# Designing a minibinder against a Lysinibacillus response regulator

The target is a LytR/AlgR family response regulator transcription factor from Lysinibacillus.

Target sequence: MNIMIVDDEKLAIDVLTIMVKQLAQFQINIKGTFTNSTEALQFLEKEIIDVVFLDIEMIDTHGMQLAKLLLHKQPSLQIIFVTAHTQFAVEAFEVEATDYLLKPVHEKRLIIALTKAQKNGRYGGAEG

Starting binder sequence: SEEEKKELLEIFKEEAKAFGEQFKELYEYFKEKGNEKKLKLVKKAKKGWSKSMAEDIKDFLNQ

The two are predicted to dock like this:
Amino acid sequence: MNIMIVDDEKLAIDVLTIMVKQLAQFQINIKGTFTNSTEALQFLEKEIIDVVFLDIEMIDTHGMQLAKLLLHKQPSLQIIFVTAHTQFAVEAFEVEATDYLLKPVHEKRLIIALTKAQKNGRYGGAEG
Amino acid sequence: SEEEKKELLEIFKEEAKAFGEQFKELYEYFKEKGNEKKLKLVKKAKKGWSKSMAEDIKDFLNQ
Repeated sequence: MNIMIVDDEKLAIDVLTIMVKQLAQFQINIKGTFTNSTEALQFLEKEIIDVVFLDIEMIDTHGMQLAKLLLHKQPSLQIIFVTAHTQFAVEAFEVEATDYLLKPVHEKRLIIALTKAQKNGRYGGAEG
Repeated sequence: SEEEKKELLEIFKEEAKAFGEQFKELYEYFKEKGNEKKLKLVKKAKKGWSKSMAEDIKDFLNQ
């Protein structure tokens, strides 16, 4: 499972990185971590990513707008929002996010989100 | 395990409370503003989110 993490807080990236690396059942490959939307968009032009962990409140752009741009480039991308706020829940529903995780992220809750992403994005998956 | 189930259900309970309060606040806000488009989106999102959580809980309990 190839993942990307986008959050303008370096500490949040580091915490989530440690957590996902401990989840052996998903065989996680962290392909990139980014603190700004431009780098994330440029990376997705060059790489196929299964799952993006995305913070909604970033300094350079609204993470919801970034999610729409990423989905335009890779429609099969699974978006998991990771944020301290609930006020964007309507927008997350509109983009059909795979899950919406509140900070601080709990390991067992993360497993549920990744399980859903794996089911939705499996090669030859449920719709194939 | 039984302890893992109890811990995860508590996490979902806290999420349901936080998101439920947020949807209620958004609904009242857009109702006061007379924004019918946003009101419809809030209702649809609340229903969709509630269905998703119910499925996640069901899938977890049926493991």

Everything said here about binding rests on predicted structures, so both structures and outcomes are computed rather than measured.

1. Glu4Lys and Glu7Gln in the binder are expected to lower affinity for the target. In the starting design, both glutamates sit early in helix 1, where Glu4 rests against the target's Lys108 and Glu7 forms a salt bridge with it. The variant has no reliable bound pose, but removing two acids and adding a positive charge beside a lysine probably costs attraction. The starting sequence remains our working design.

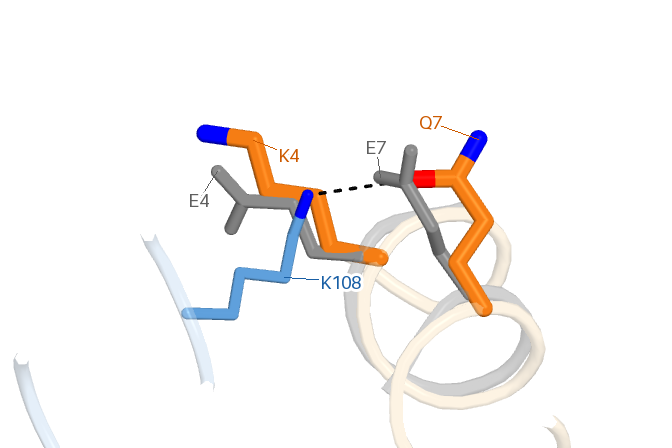
Glu4Lys and Glu7Gln beside the target's Lys108, with old side chains in gray, new ones in orange and the target residue in blue. These views use one predicted model apiece and draw its polar contacts as dashes; only those that persist from model to model count as bonds in the text.

2. The binder bearing Phe23Leu and Asp56Glu is predicted to stick to the target far worse than the working design. Phe23, in helix 1, covers the target's Ala89 and Val90, while Asp56, in helix 2, touches the target's Ile112 and pairs with its Lys116. The variant cannot be placed with confidence. Less hydrophobic cover or an overlong acid could be responsible, and we keep neither mutation.

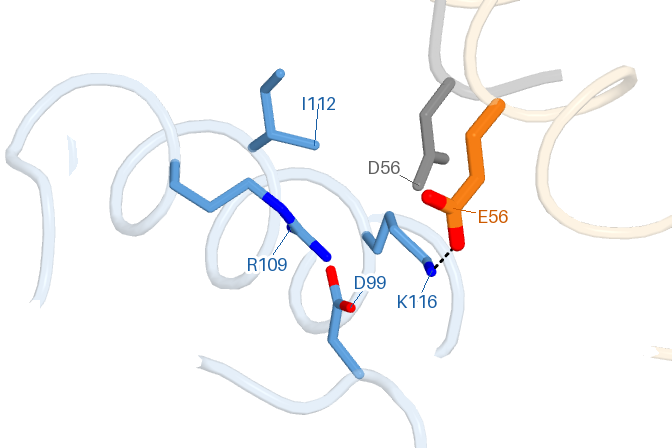
Asp56Glu with the target's Asp99, Arg109, Ile112 and Lys116.

3. In the Phe19Ile and Asp56Lys variant, predicted recognition of the target is far poorer. Phe19, in helix 1, lies against the target's Thr86, Ala89, Tyr100 and Leu102, where a beta-branched isoleucine may fit badly. Lysine at binder position 56 might suit the target's nearby Asp99, but would face a like charge in its Lys116. With no dependable pose these remain inferences, and we drop both.

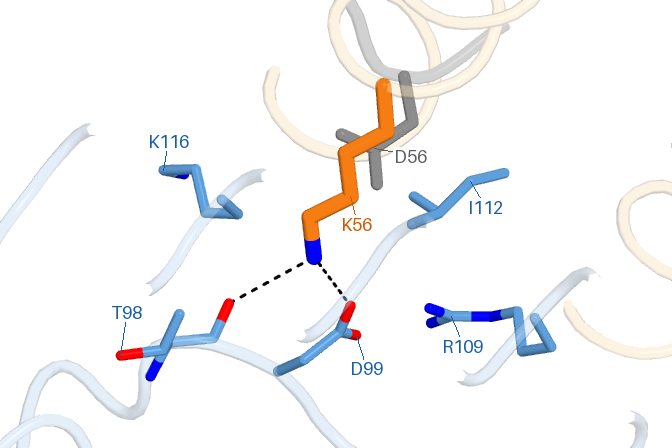
Asp56Lys with the target's Thr98, Asp99, Arg109, Ile112 and Lys116.

4. Glu7Gln, Glu15Ala and Ala45Leu together are expected to lower affinity sharply. The first two remove the acids that pair with the target's Lys108 and Arg109. The third adds bulk in helix 2, where alanine's methyl group meets the target's Val90 and Phe93. No convincing complex emerges, so we cannot separate lost attraction from possible crowding. The working design stands.

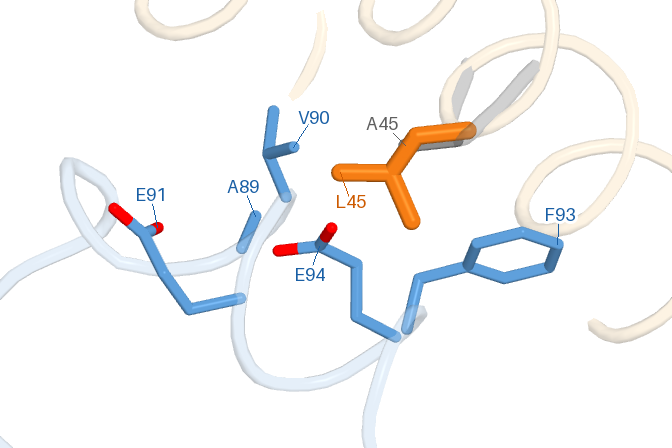
Ala45Leu, laid onto the earlier design's pose, with the target's Ala89, Val90, Glu91, Phe93 and Glu94.

5. The binder bearing Glu4Arg and Phe19Trp is predicted to hold the target far more weakly than the working design. Arginine would bring a positive charge to the target's Lys108, and tryptophan may be too large for phenylalanine's place by the target's Ala89 and Tyr100. The pose is too uncertain to confirm either idea, and neither mutation stays.

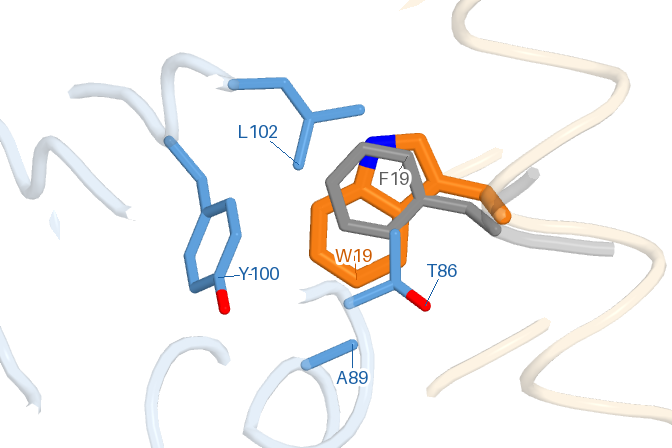
Phe19Trp with the target's Thr86, Ala89, Tyr100 and Leu102.

6. In the Glu7Asn and Phe19Ile variant, computed recognition is far poorer. Asparagine is short and neutral, so it cannot keep the salt bridge to the target's Lys108. Isoleucine replaces a flat ring with a side chain that branches near the backbone, which may disturb packing. We have no trustworthy pose to divide the blame, and both are set aside.

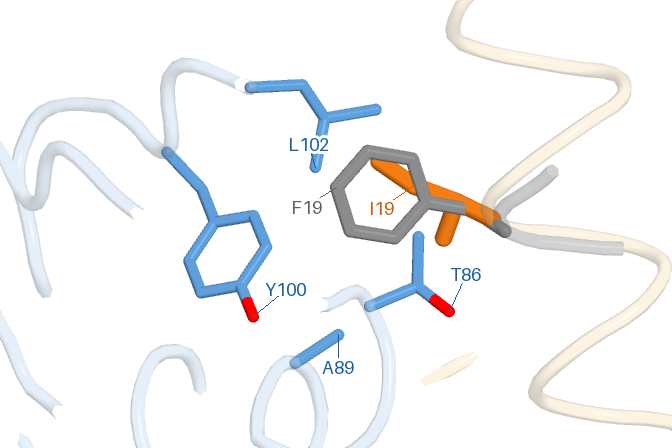
Phe19Ile with the target's Thr86, Ala89, Tyr100 and Leu102.

7. Gln22Thr and Leu41Lys in the binder are expected to raise affinity. In helix 1, Thr22 keeps glutamine's hydrogen bond and packing with the target's Thr86 but gives up contact with its Gln87. In helix 2, Lys41 lies against the target's Glu94 as leucine does, and adds a salt bridge. The binder's Trp49 also gains contact with the target's Asp99. Giving Glu94 a charged partner plausibly helps, although neither mutation is tested alone. Both enter the working design.

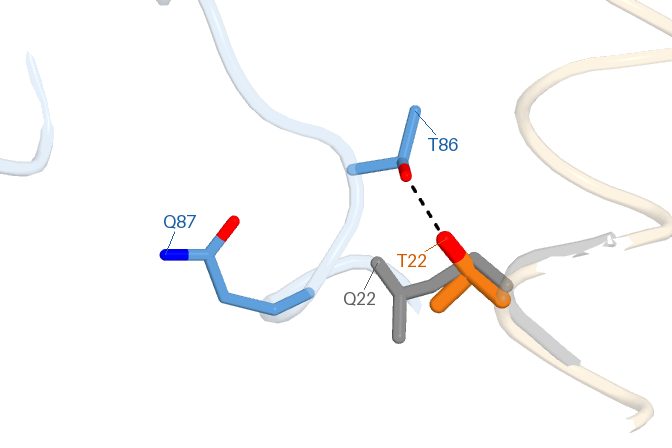
Gln22Thr with the target's Thr86 and Gln87.

8. The binder bearing Ile11Asp and Ala45Met is predicted to stick far worse than the working design. Ile11, in helix 1, offers a nonpolar surface to the target's His106 and Arg109, which aspartate would lack despite its complementary charge. Methionine may crowd the target's Val90 and Phe93. The variant finds no clear placement, and we discard it.

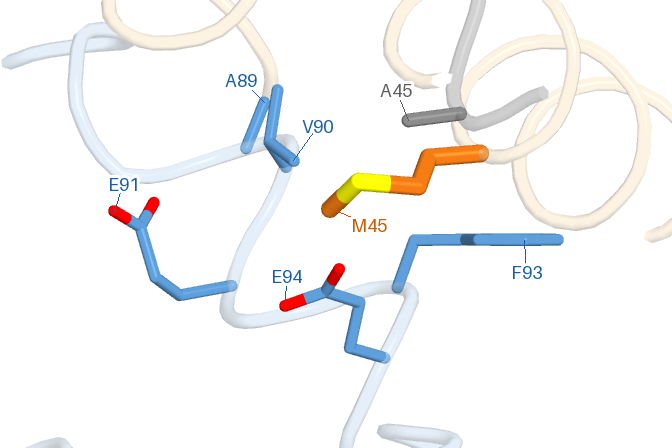
Ala45Met, laid onto the earlier design's pose, with the target's Ala89, Val90, Glu91, Phe93 and Glu94.

9. In the Glu4Gln, Leu8Glu and Val42Trp variant, predicted recognition is much poorer. Leu8, in helix 1, nestles against the target's Lys108 and Ile112, so glutamate there could bury a charge beside a hydrophobic residue. Gln4 removes an acid near that lysine, and Trp42 puts a large ring in helix 2 where valine only grazes the target's Val90. The new contacts are uncertain, and we keep none of the three.

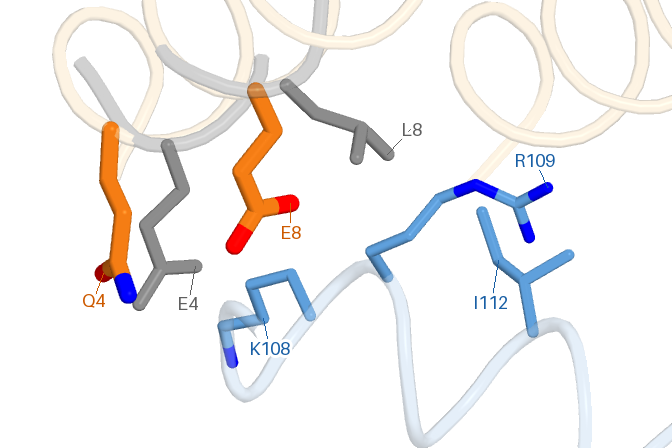
Leu8Glu and Glu4Gln, laid onto the earlier design's pose, with the target's Lys108, Arg109 and Ile112.

10. Phe19Ala and Lys44Ala are expected to lower affinity greatly. In the working design, Phe19 meets the target's Thr86, Ala89 and Tyr100, and Lys44, in helix 2, lies along the target's Phe93. Two methyl groups probably leave too much of that surface uncovered, though no reliable pose shows it. The working design is unchanged.

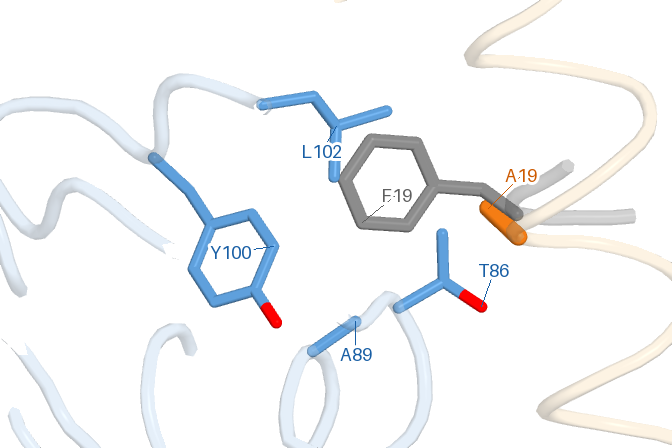
Phe19Ala with the target's Thr86, Ala89, Tyr100 and Leu102.

11. The binder bearing Leu8Ile and Phe12Tyr is predicted to stick better than the working design. Ile8 preserves leucine's contacts with the target's Lys108 and Ile112. One helical turn along, Tyr12 keeps the ring against the target's Arg109 and Ile112 and adds a hydrogen bond to the arginine. A polar bond gained with packing preserved is a likely explanation, though Ile8 may contribute. We carry both forward.

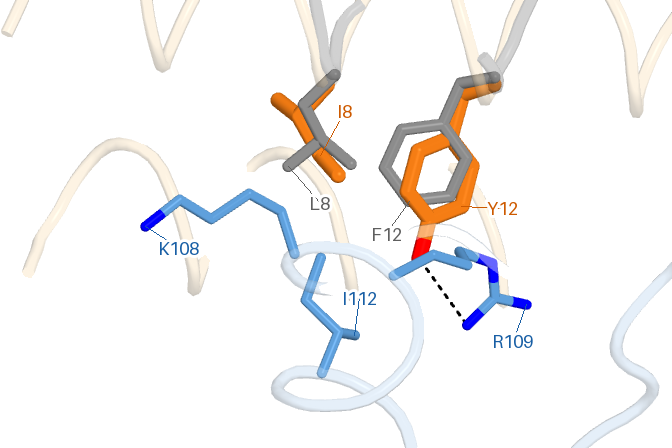
Leu8Ile and Phe12Tyr with the target's Lys108, Arg109 and Ile112.

12. In the Ile11Leu and Phe19Trp variant, modelled recognition is far poorer. Leu11 still touches the target's His106 but loses its Arg109, while Trp19 reaches the same residues as phenylalanine. Elsewhere in the binder, Tyr12 loses its hydrogen bond, Phe23 leaves the target's Val90, and the salt bridge to the target's Lys108 passes from Glu4 to Glu7. The new shapes seem to unsettle helix 1 along its length, and we keep neither.

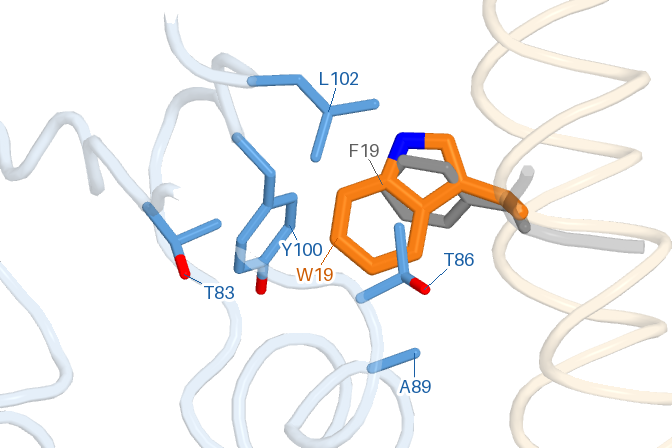
Phe19Trp with the target's Thr83, Thr86, Ala89, Tyr100 and Leu102.

13. Ala45Met and Trp49Val in the binder are expected to lower affinity steeply. Trp49, in helix 2, spans the target's Ala89, Ala92, Phe93, Asp99 and Tyr100, and hydrogen-bonds to the backbone of Ala89. Valine would cover much less, but the trouble could equally be methionine's bulk in alanine's place. The prediction settles on no pose, and the working design stands.

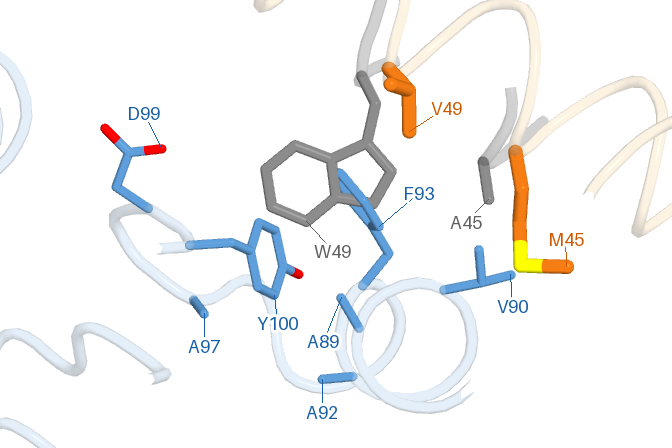
Trp49Val and Ala45Met with the target's Ala89, Val90, Ala92, Phe93, Ala97, Asp99 and Tyr100.

14. The binder bearing Phe19Leu, Leu26Gln and Phe30Tyr is predicted to hold the target better than the working design. All three sit in helix 1. Leu19 keeps the target's Thr86 and Tyr100 but lets go of its Ala89 and Leu102. Gln26 hydrogen-bonds to the backbone of the target's Gln87, a residue that leucine only brushes, and position 30 makes no lasting contact either way. The new bond may outweigh the lost packing, and in this combination position 19 needs no ring. All three join the working design.

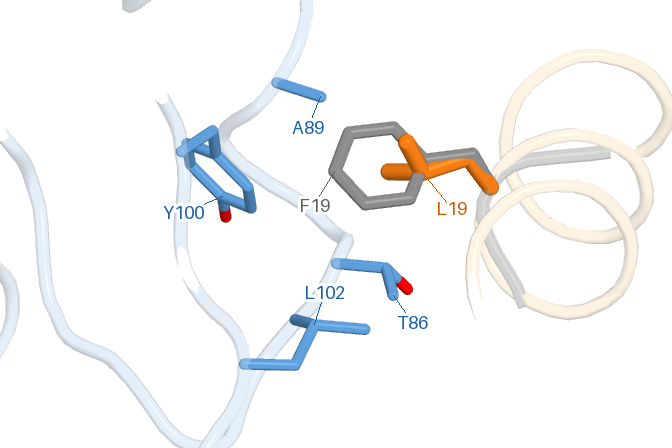
Phe19Leu with the target's Thr86, Ala89, Tyr100 and Leu102.

15. In the Glu15Lys and Lys44Ile variant, predicted recognition is poorer. Lys15 finds new target partners, forming a salt bridge with Asp99, bonding to the backbone of Tyr100 and touching Leu102. However, it turns the salt bridge with the target's Arg109 into a meeting of like charges, which may cost more. Ile44 keeps contact with the target's Phe93, while the binder's Leu19 loses the target's Tyr100. We drop both mutations.

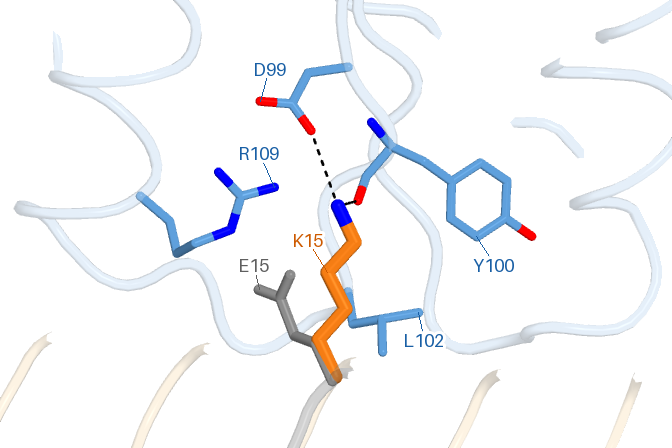
Glu15Lys with the target's Asp99, Tyr100, Leu102 and Arg109.

16. Ala45Ile and Gly48Glu are expected to lower affinity by a wide margin. Ile45 keeps the target's Val90 and Phe93 and adds its Glu94, and Glu48, also in helix 2, leans on the Phe93 ring that glycine hardly reaches. Yet the binder's Leu19, Lys44 and Trp49 lose the target's Tyr100, Phe93 and Ala92, respectively. The added bulk may prop the surfaces apart, and we keep neither mutation.

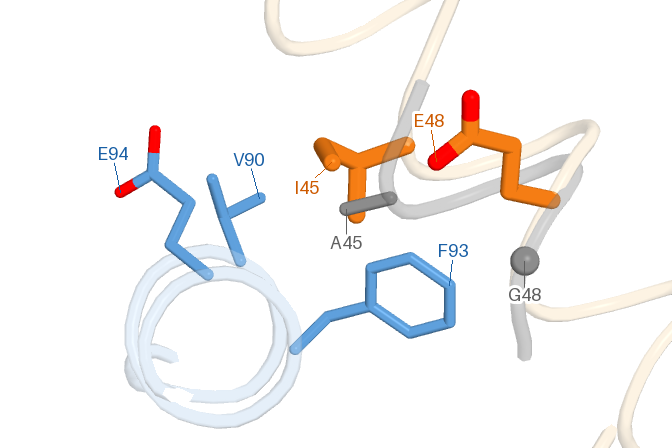
Ala45Ile and Gly48Glu with the target's Val90, Phe93 and Glu94.

17. The binder bearing Glu4Asp, Lys5Asn, Ala18Leu and Trp49Ile is predicted to stick better than the working design. Asp4 adds a salt bridge to its packing against the target's Lys108. Also in helix 1, position 5 still makes no steady contact, and position 18 still only skims the target's Thr86 and Leu102. Ile49 retains just the packing against the target's Ala89 and Phe93, while the binder's Leu19 and Lys44 lose the target's Tyr100 and Phe93, respectively. The salt bridge may help, but the contacts do not fully explain the gain. We keep all four.

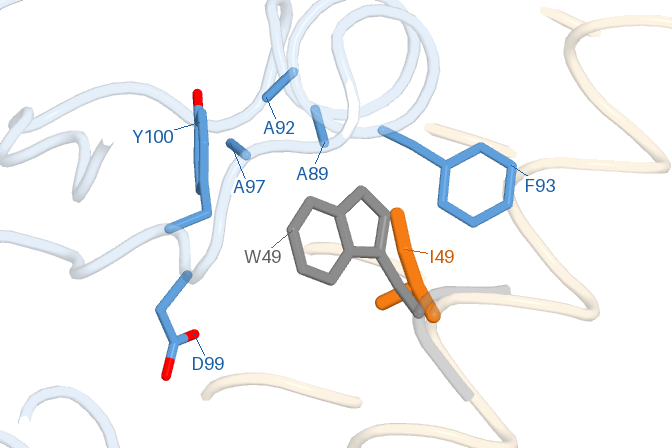
Trp49Ile with the target's Ala89, Ala92, Phe93, Ala97, Asp99 and Tyr100.

This last variant is the best design overall, with a confidently modelled interface and far better predicted binding than the start.

Final binder sequence: SEEDNKEILEIYKEEAKLLGETFKEQYEYYKEKGNEKKLKKVKKAKKGISKSMAEDIKDFLNQ

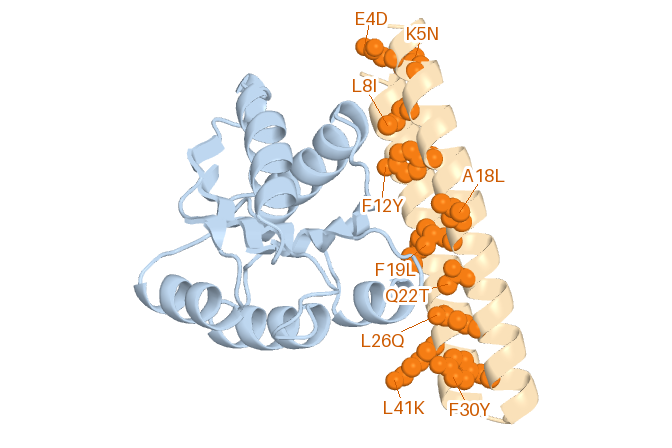
The whole final complex, with the target in pale blue, the binder in pale orange and side chains that differ from the start as orange spheres.

So what does this target want from a binder? Around its Lys108, Arg109 and Ile112, the predictions favor acids at binder positions 4, 7 and 15, isoleucines at 8 and 11, and a tyrosine at 12 that both packs and hydrogen-bonds. From the target's Thr86 to its Val90, they favor leucine or phenylalanine at binder position 19 and phenylalanine at 23, with hydrogen-bonding threonine and glutamine at 22 and 26. On helix 2, they favor Lys41 opposite the target's Glu94 and Asp56 opposite its Lys116. A small Ala45 and a sizeable hydrophobic residue at 49 meet the target's Phe93, and the binder's Phe60, never varied, rests on the target's Ile112.

Because every variant combines mutations, the warnings apply to those combinations. The predictions disfavor binders that neutralize or reverse the helix 1 acids, put a charge at 8 or 11, replace Asp56, or carry alanine, isoleucine or tryptophan at 19. Every variant that enlarges Ala45 is predicted to bind far worse, which suggests keeping that position small.